# A nanobody against a Phaeobacter regulator, one side chain at a time

We start with a nanobody modelled against a largely helical surface of its target, a putative transcriptional regulator from Phaeobacter.

Here is the target: MAHPVDIHVGKQIRKLRWLAEMTQAQLGEAVGVKFQQIQKYETAANRVSASRLDEIARVLGASVLSFFPEDSADGAHEFTADEINLIRAYRQTTDTGRQSLTNIANSVCRNLPVAIAAE

And here is the starting nanobody: QVQLVESGGGLVQAGGSLRLSCAASGFTFSISQMGWYRQAPGKQRELVAAIISPRRTIYGDSVKGRFTISRGNAKNTVYLQMNSLSVEDTAVYYCARLEILLSRGRLILLPLYWGQGTQVTVSS

The two are predicted to dock like this:
Amino acid sequence: MAHPVDIHVGKQIRKLRWLAEMTQAQLGEAVGVKFQQIQKYETAANRVSASRLDEIARVLGASVLSFFPEDSADGAHEFTADEINLIRAYRQTTDTGRQSLTNIANSVCRNLPVAIAAE
Amino acid sequence: QVQLVESGGGLVQAGGSLRLSCAASGFTFSISQMGWYRQAPGKQRELVAAIISPRRTIYGDSVKGRFTISRGNAKNTVYLQMNSLSVEDTAVYYCARLEILLSRGRLILLPLYWGQGTQVTVSS
Repeated sequence: MAHPVDIHVGKQIRKLRWLAEMTQAQLGEAVGVKFQQIQKYETAANRVSASRLDEIARVLGASVLSFFPEDSADGAHEFTADEINLIRAYRQTTDTGRQSLTNIANSVCRNLPVAIAAE
Repeated sequence: QVQLVESGGGLVQAGGSLRLSCAASGFTFSISQMGWYRQAPGKQRELVAAIISPRRTIYGDSVKGRFTISRGNAKNTVYLQMNSLSVEDTAVYYCARLEILLSRGRLILLPLYWGQGTQVTVSS
């Protein structure tokens, strides 16, 4: 029986691949595996290594966070779209920029640039 | 290194049109998610339009039917055609490279990199 996390990962790969309008063969070519391996990932017949998952996420233009289950036992690990945007900005800016973001966060709680949920 | 360079901003009369361009480099453009945001003085930066590779588009409610996002993969450029402009469209417009997050069945857009912005001013 496949582990529930592996089933979730497979479902998310399939959904993100569909959004990118890619076949399993196209995704396989992009990450250097055969389409049968992509099919096994999507059905949870094979587990996906962390390095492979990172490659798949990059090819699909998606955050690797898409592959972690949403129902954490510790609700403190759930992030809103705004929180995720702030974390990414913090990680991708300069040391000076990180200090500025920290200072602003202490002064202002209003949202930064929006992330929009789509169907 | 990622670079996003906006152009095409300027002064335009209400009811007029402008076409913004964003030249992109430093990443594989054809599979990338791209968007336009804007920020009016004293307001939060807001999504105007996004194009999810290869062609799925998303628009903010205030610009639906008036603005069109498109991409030219051969030129590594994303465009924003803005029609029927009004004073409320006055803002600095920013090109962004996006990442998508699929969480709880929702598609969330995460801006990763920003251009320097181009000013659009609509006069009455």

Residues are numbered sequentially along each chain, without an antibody scheme. All the structures and binding effects we discuss are computed, and none is measured.

The long CDR3 loop makes most of the contacts. Its stretch from Glu99 to Leu102 runs alongside target residues Gly61 to Ser66, reaching the target's Gln12, Lys15 and Leu16 as well as its Ile84 and Arg88. CDR2 sits by target Trp18, Leu19 and Glu21, while CDR1 offers a hydrogen bond to the backbone of target Leu60.

In each round we see a swap made in the best design so far, which we call the reference. A swap is carried forward only if the variant scores above that reference.

## Along the CDR3 loop

The first round is Ile100Val, and it scores below the reference. The nanobody's isoleucine rests against target Leu16 and Ala62, and its backbone pairs with that of target Gly61 and Ser63. Valine keeps the hydrogen bonds and the Ala62 contact but, one carbon shorter, no longer reaches Leu16. The likely cost is a less completely filled hydrophobic space.

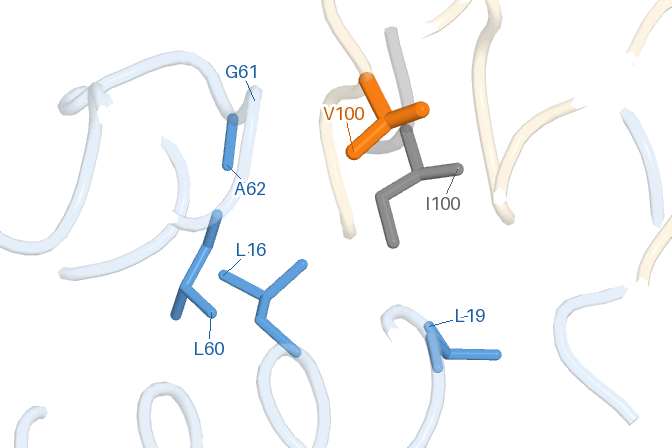
Ile100Val, with the old side chain in gray, the new one in orange, and target residues including Leu16, Gly61 and Ala62 in blue. Here and below, any dashes link polar atoms that lie close in one sampled model; the text goes by what most predictions agree on, which may be fewer bonds.

Further along the loop comes Leu109Trp, and the modelled interaction gets much weaker. The leucine has no consistent contact with the target, yet with tryptophan the nanobody cannot be placed reliably. Lost contacts don't explain this, though the bulky ring may disturb the shape of the loop.

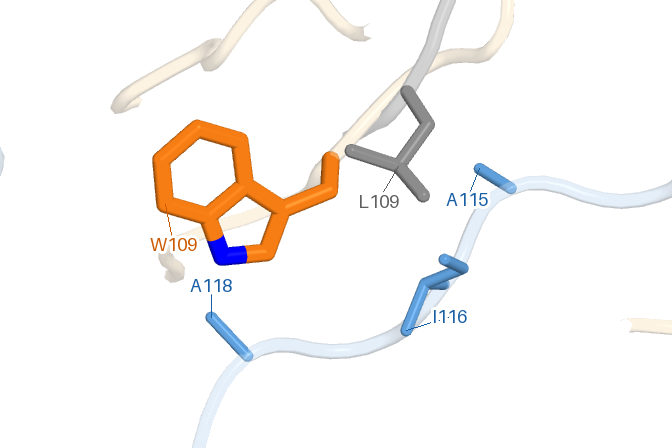
Leu109Trp, shown with target Ala115, Ile116 and Ala118.

Leu102Ile is predicted to be harmful. The nanobody's leucine lies against target Gln12, Lys15 and Leu16, with its backbone hydrogen-bonded to target Gln12 and Ser66. Isoleucine preserves those bonds, but its side chain meets Leu16 and Leu19 instead. The two residues are equal in size and similarly hydrophobic, so the difference probably comes from where they branch.

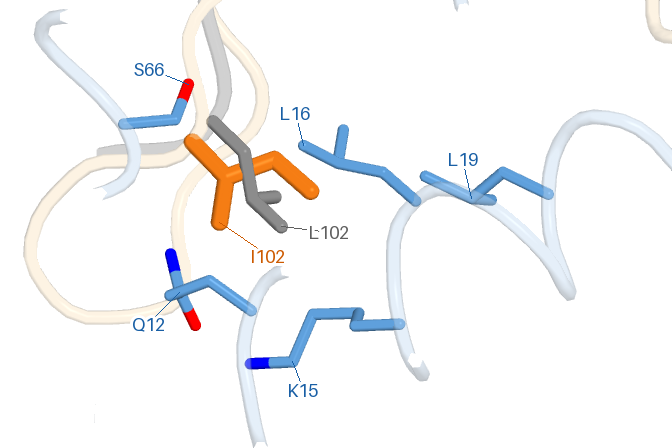
Leu102Ile beside target Gln12, Lys15, Leu16 and Leu19.

At the same position, Leu102Ser scores far below the reference. The prediction settles on no dependable arrangement, so we have no new contacts to inspect. We can infer that a small, polar serine leaves uncovered the surface that leucine shields on target Gln12, Lys15 and Leu16.

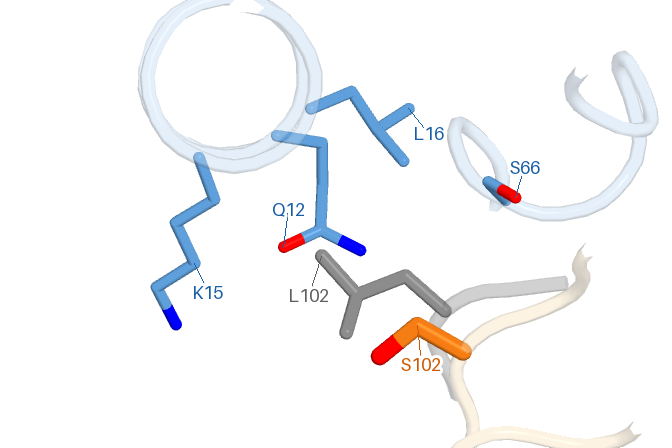
Leu102Ser laid onto the reference pose, with target Gln12, Lys15, Leu16 and Ser66.

With Leu110Ile, the modelled interaction gets stronger, and this variant becomes the reference. The leucine, late in CDR3, touches target Ile84, whereas the isoleucine has no persistent partner in this round's model. The contacts therefore don't account for the gain. One possibility is that isoleucine, which branches next to the backbone and favors extended conformations, helps the loop hold its shape.

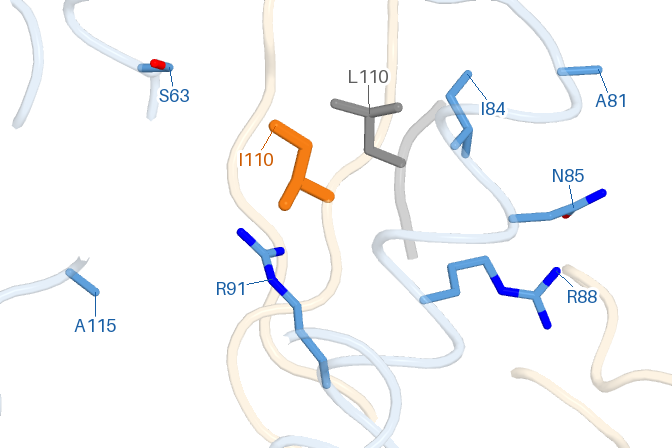
Leu110Ile with target residues including Ala81, Ile84, Asn85 and Arg88.

On this new background, Leu102Gln is predicted to be very harmful. Leucine's contacts with target Gln12, Lys15 and Leu16 give way to a complex too uncertain to interpret. Glutamine has the length that serine lacks, but it ends in a polar amide, which suggests that reach alone is not enough here.

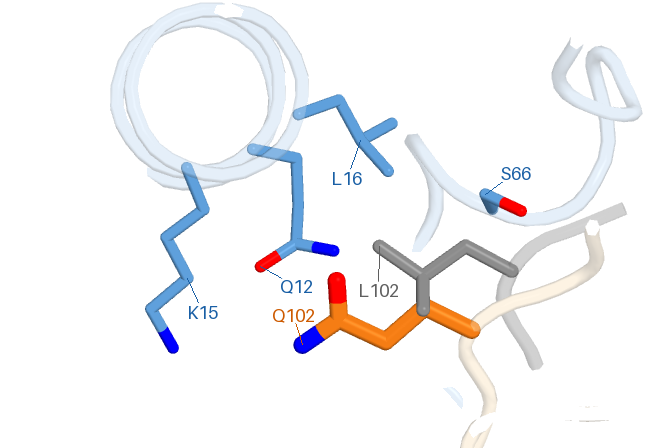
Leu102Gln, shown with target Gln12, Lys15, Leu16 and Ser66.

## Around the target's Gly61 loop

Now take Glu99Asp, near the start of CDR3, which scores below the reference. Glutamate lies against target Ala62 and Ser63, while the shorter aspartate reaches only Ala62, and the nanobody shifts. Its Gln33 gains a hydrogen bond to the backbone of target Gly61, and its Pro54 meets target Ala20, but its Ser53 lets go of target Leu19, Ala20 and Glu21. Since the charge is unchanged, length seems to matter, with consequences as far away as CDR2.

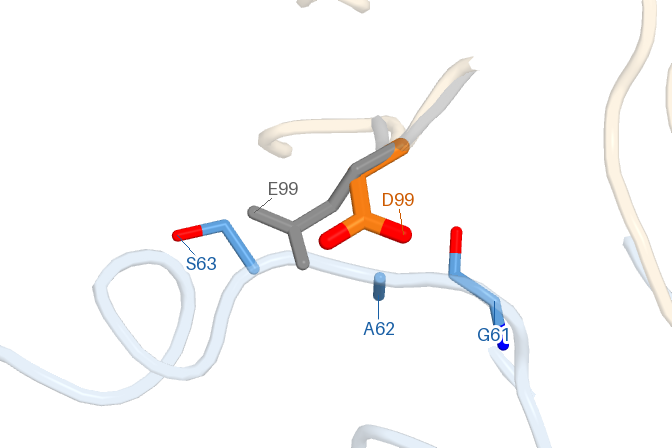
Glu99Asp near target Gly61, Ala62 and Ser63, with the old nanobody laid onto the new pose.

In CDR1, Gln33Val is predicted to be helpful, and it joins Leu110Ile in the reference. Glutamine hydrogen-bonds to the backbone of target Leu60 and leans on Gly61, which valine only grazes. Meanwhile the nanobody's Ile52 and Leu107 come to rest on target Leu19, and its Arg56 trades hydrogen bonds to the backbone of target Trp18 and Leu19 for contact with Glu21. The benefit may thus be indirect, with a compact side chain letting the other loops settle around Leu19.

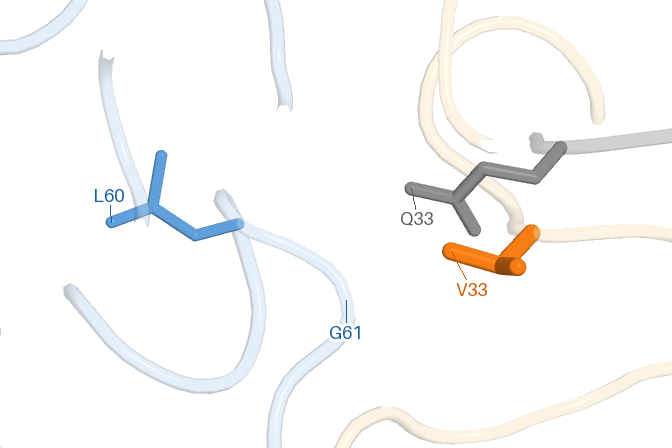
Gln33Val beside target Leu60 and Gly61.

## The target's first helix and its surroundings

Back in CDR3, Leu102Asp makes the modelled interaction much weaker. No trustworthy placement emerges for the variant. You might expect aspartate to pair with target Lys15, but leucine also covers target Gln12 and Leu16, and stripping water from a charge in that setting is probably too costly.

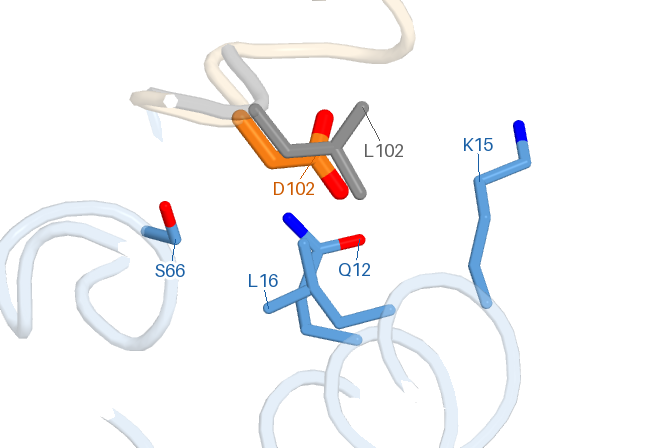
Leu102Asp laid onto the reference pose, with target Gln12, Lys15, Leu16 and Ser66.

Over in CDR2, Ser53Arg scores about level with the reference, so serine stays. Serine sits against target Ala20 and Glu21, hydrogen-bonding to Glu21 and to the backbone of Leu19. Arginine keeps those neighbors but bonds instead to the backbone of target Ala20 and Val59. As the pose shifts, the nanobody's Val33 meets target Gly61, and its Arg56 gains hydrogen bonds with target Trp18 and Glu21. The new interactions appear to offset the lost ones.

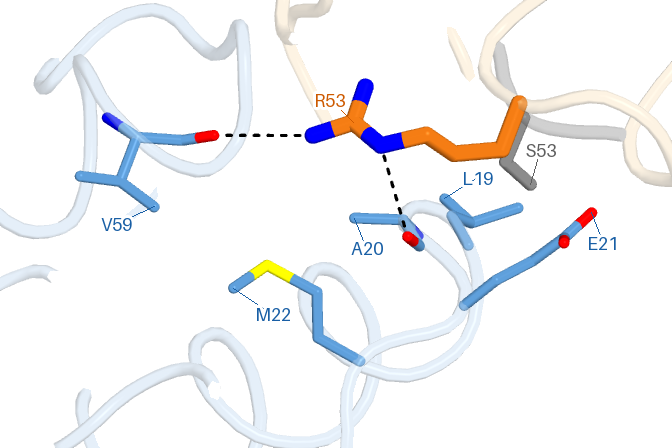
Ser53Arg with target Leu19 to Met22 and Val59, the old nanobody laid onto the new pose.

The next round, Arg104Pro in CDR3, is predicted to be harmless but brings no gain, and it is not kept. Arginine touches target Glu70 and hydrogen-bonds to it through its own backbone. Proline, which has no backbone hydrogen to donate, meets target His8 instead. The nanobody moves, and its Leu101 loses contact with target Ser63. The link to Glu70 therefore looks replaceable.

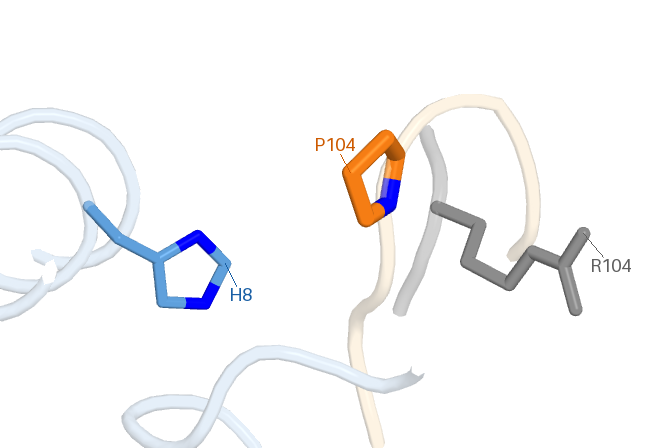
Arg104Pro beside target His8, with the old nanobody laid onto the new pose.

Ile31Asp, in CDR1, leaves the modelled interaction about the same, and the reference stands. Isoleucine rests on target Val59, whereas aspartate only brushes the target stretch from Arg58 to Gly61. Exchanging a hydrocarbon for a charge with so little effect suggests a position at the rim, where water is still within reach.

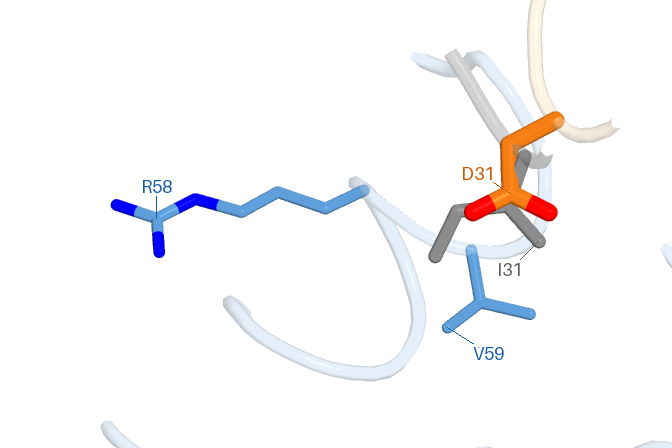
Ile31Asp near target Arg58 and Val59.

## The patch from Leu19 to Glu21 on the target

We return to CDR2 with Ser53Asn, which scores far below the reference. Asparagine retains serine's hydrogen bond to the backbone of target Leu19 and still touches Glu21, but it loses the Ala20 contact and the hydrogen bond to Glu21. The pose shifts too. Although nanobody Arg56 gains a bond to the Leu19 backbone, it loses contact with Glu21, nanobody Arg55 loses its backbone bond to Glu21, and nanobody Ile52 leaves Leu19. The amide seems to unseat much of CDR2.

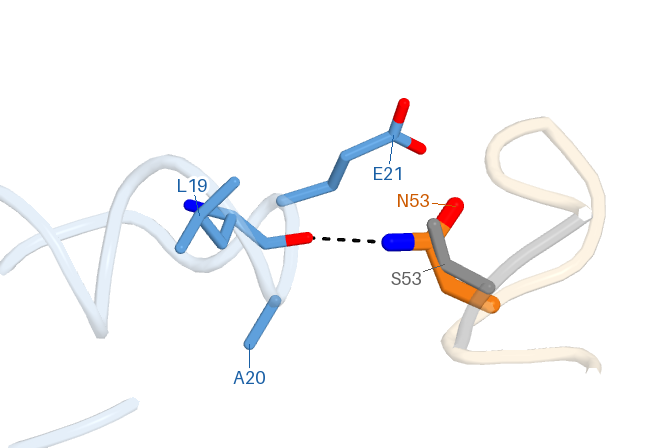
Ser53Asn with target Leu19, Ala20 and Glu21, the old nanobody laid onto the new pose.

With Leu107Val in CDR3, the variant scores above the reference and takes its place. Both leucine and valine lie against target Leu19. The nanobody shifts and its Leu101 loses contact with target Ser63, so the contacts offer no clear reason for the gain. Perhaps the shorter, less flexible valine makes the same hydrophobic contact at a lower cost.

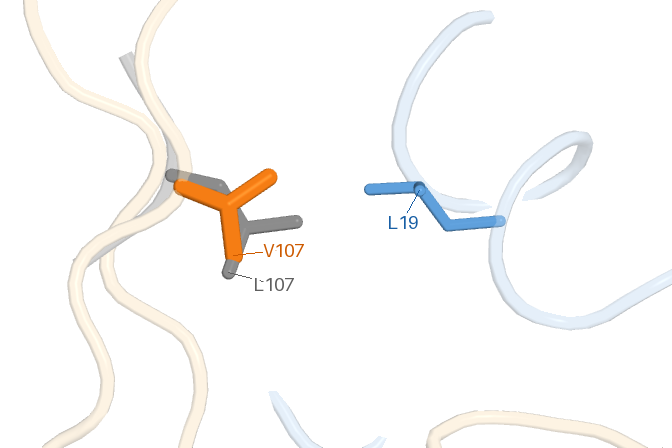
Leu107Val beside target Leu19, with the old nanobody laid onto the new pose.

Ser53Lys makes the modelled interaction weaker. Lysine stays against target Ala20 and Glu21 but makes none of serine's hydrogen bonds, although nanobody Arg56 gains one to the backbone of target Trp18. Arginine is also long and positive and is tolerated here, so size and charge alone are unlikely causes. More plausibly, arginine finds replacement hydrogen bonds and lysine does not.

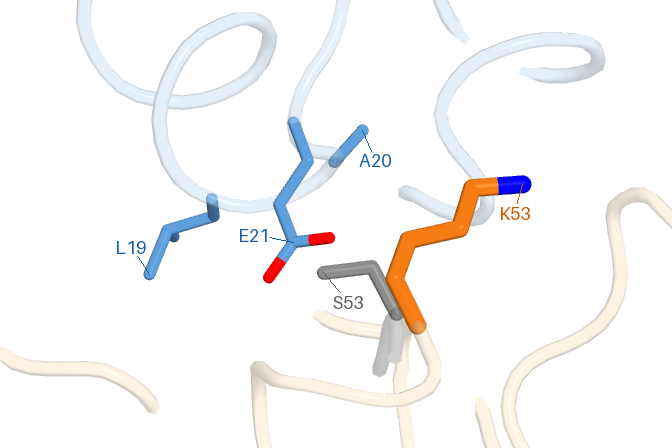
Ser53Lys with target Leu19, Ala20 and Glu21.

## Where CDR3 meets target Leu16

Leu102Asn is predicted to be very harmful. Where leucine covers target Gln12, Lys15 and Leu16, asparagine yields no reliable model of the complex. It resembles leucine in branching and roughly in size, so together with serine, glutamine and aspartate it points to polarity as the problem.

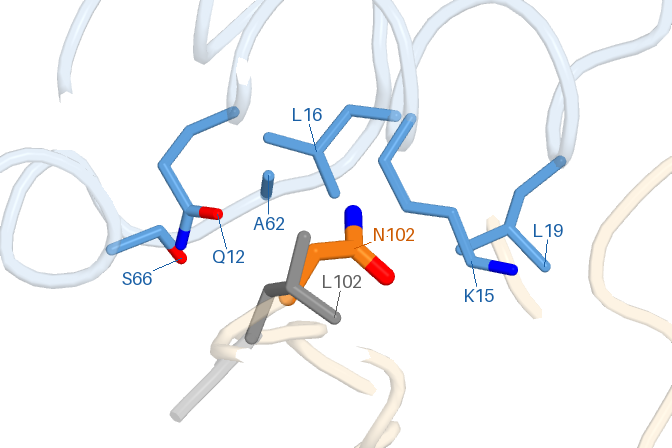
Leu102Asn laid onto the reference pose, with target residues including Gln12, Lys15, Leu16 and Ser66.

Ile100Phe scores far below the reference. In the current model, isoleucine touches target Ala62 while its backbone pairs with target Gly61 and Ser63. With phenylalanine, the nanobody's position becomes uncertain. A reasonable reading is that valine underfills this space, while a rigid ring overfills it and may pry the paired backbones apart.

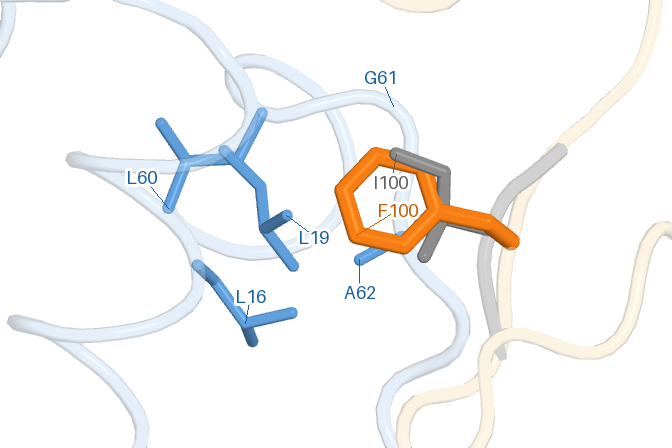
Ile100Phe with target Leu16, Leu19, Leu60, Gly61 and Ala62.

## The whole interface

The best design of the series carries Gln33Val/Leu107Val/Leu110Ile. It scores far above the start, and its interface is predicted with confidence.

Here is its sequence: QVQLVESGGGLVQAGGSLRLSCAASGFTFSISVMGWYRQAPGKQRELVAAIISPRRTIYGDSVKGRFTISRGNAKNTVYLQMNSLSVEDTAVYYCARLEILLSRGRVILIPLYWGQGTQVTVSS

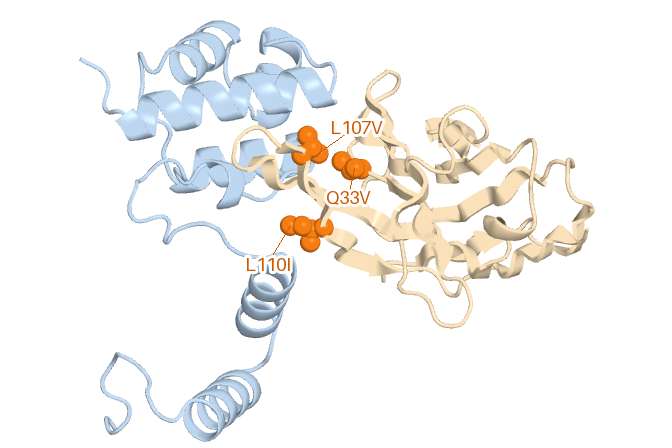
The final complex, with the target in pale blue, the nanobody in pale orange, and the side chains of Gln33Val/Leu107Val/Leu110Ile as orange spheres.

So what does this target want from a binder? The predictions favor a CDR3 whose backbone hydrogen-bonds to target Gly61, Ser63, Gln12 and Ser66, with closely fitted hydrophobic side chains alongside. At binder position 102 that means leucine: isoleucine is predicted to be harmful, and every polar or charged replacement tried much more so. At position 100 they favor isoleucine over the smaller valine and especially over an aromatic ring. At position 99, glutamate, which forms a salt bridge with target Arg88 in the final model, is preferred to aspartate.

The other anchor is the target patch from Leu19 to Glu21. Here the binder's Ile52 and Val107 cover Leu19, its Arg55 pairs with Glu21, and its Ser53 supplies hydrogen bonds. The predictions accept arginine in place of that serine but disfavor lysine and, more sharply, asparagine.

Around these anchors, they favor hydrophobic side chains that branch near the backbone: valine at binder positions 33 and 107, and isoleucine at 110, which does touch target Ile84 in the final model. Positions 31 and 104 each tolerate a very different residue. Tryptophan at position 109 is best avoided, since even a side chain with no lasting target contact can be predicted to matter a great deal.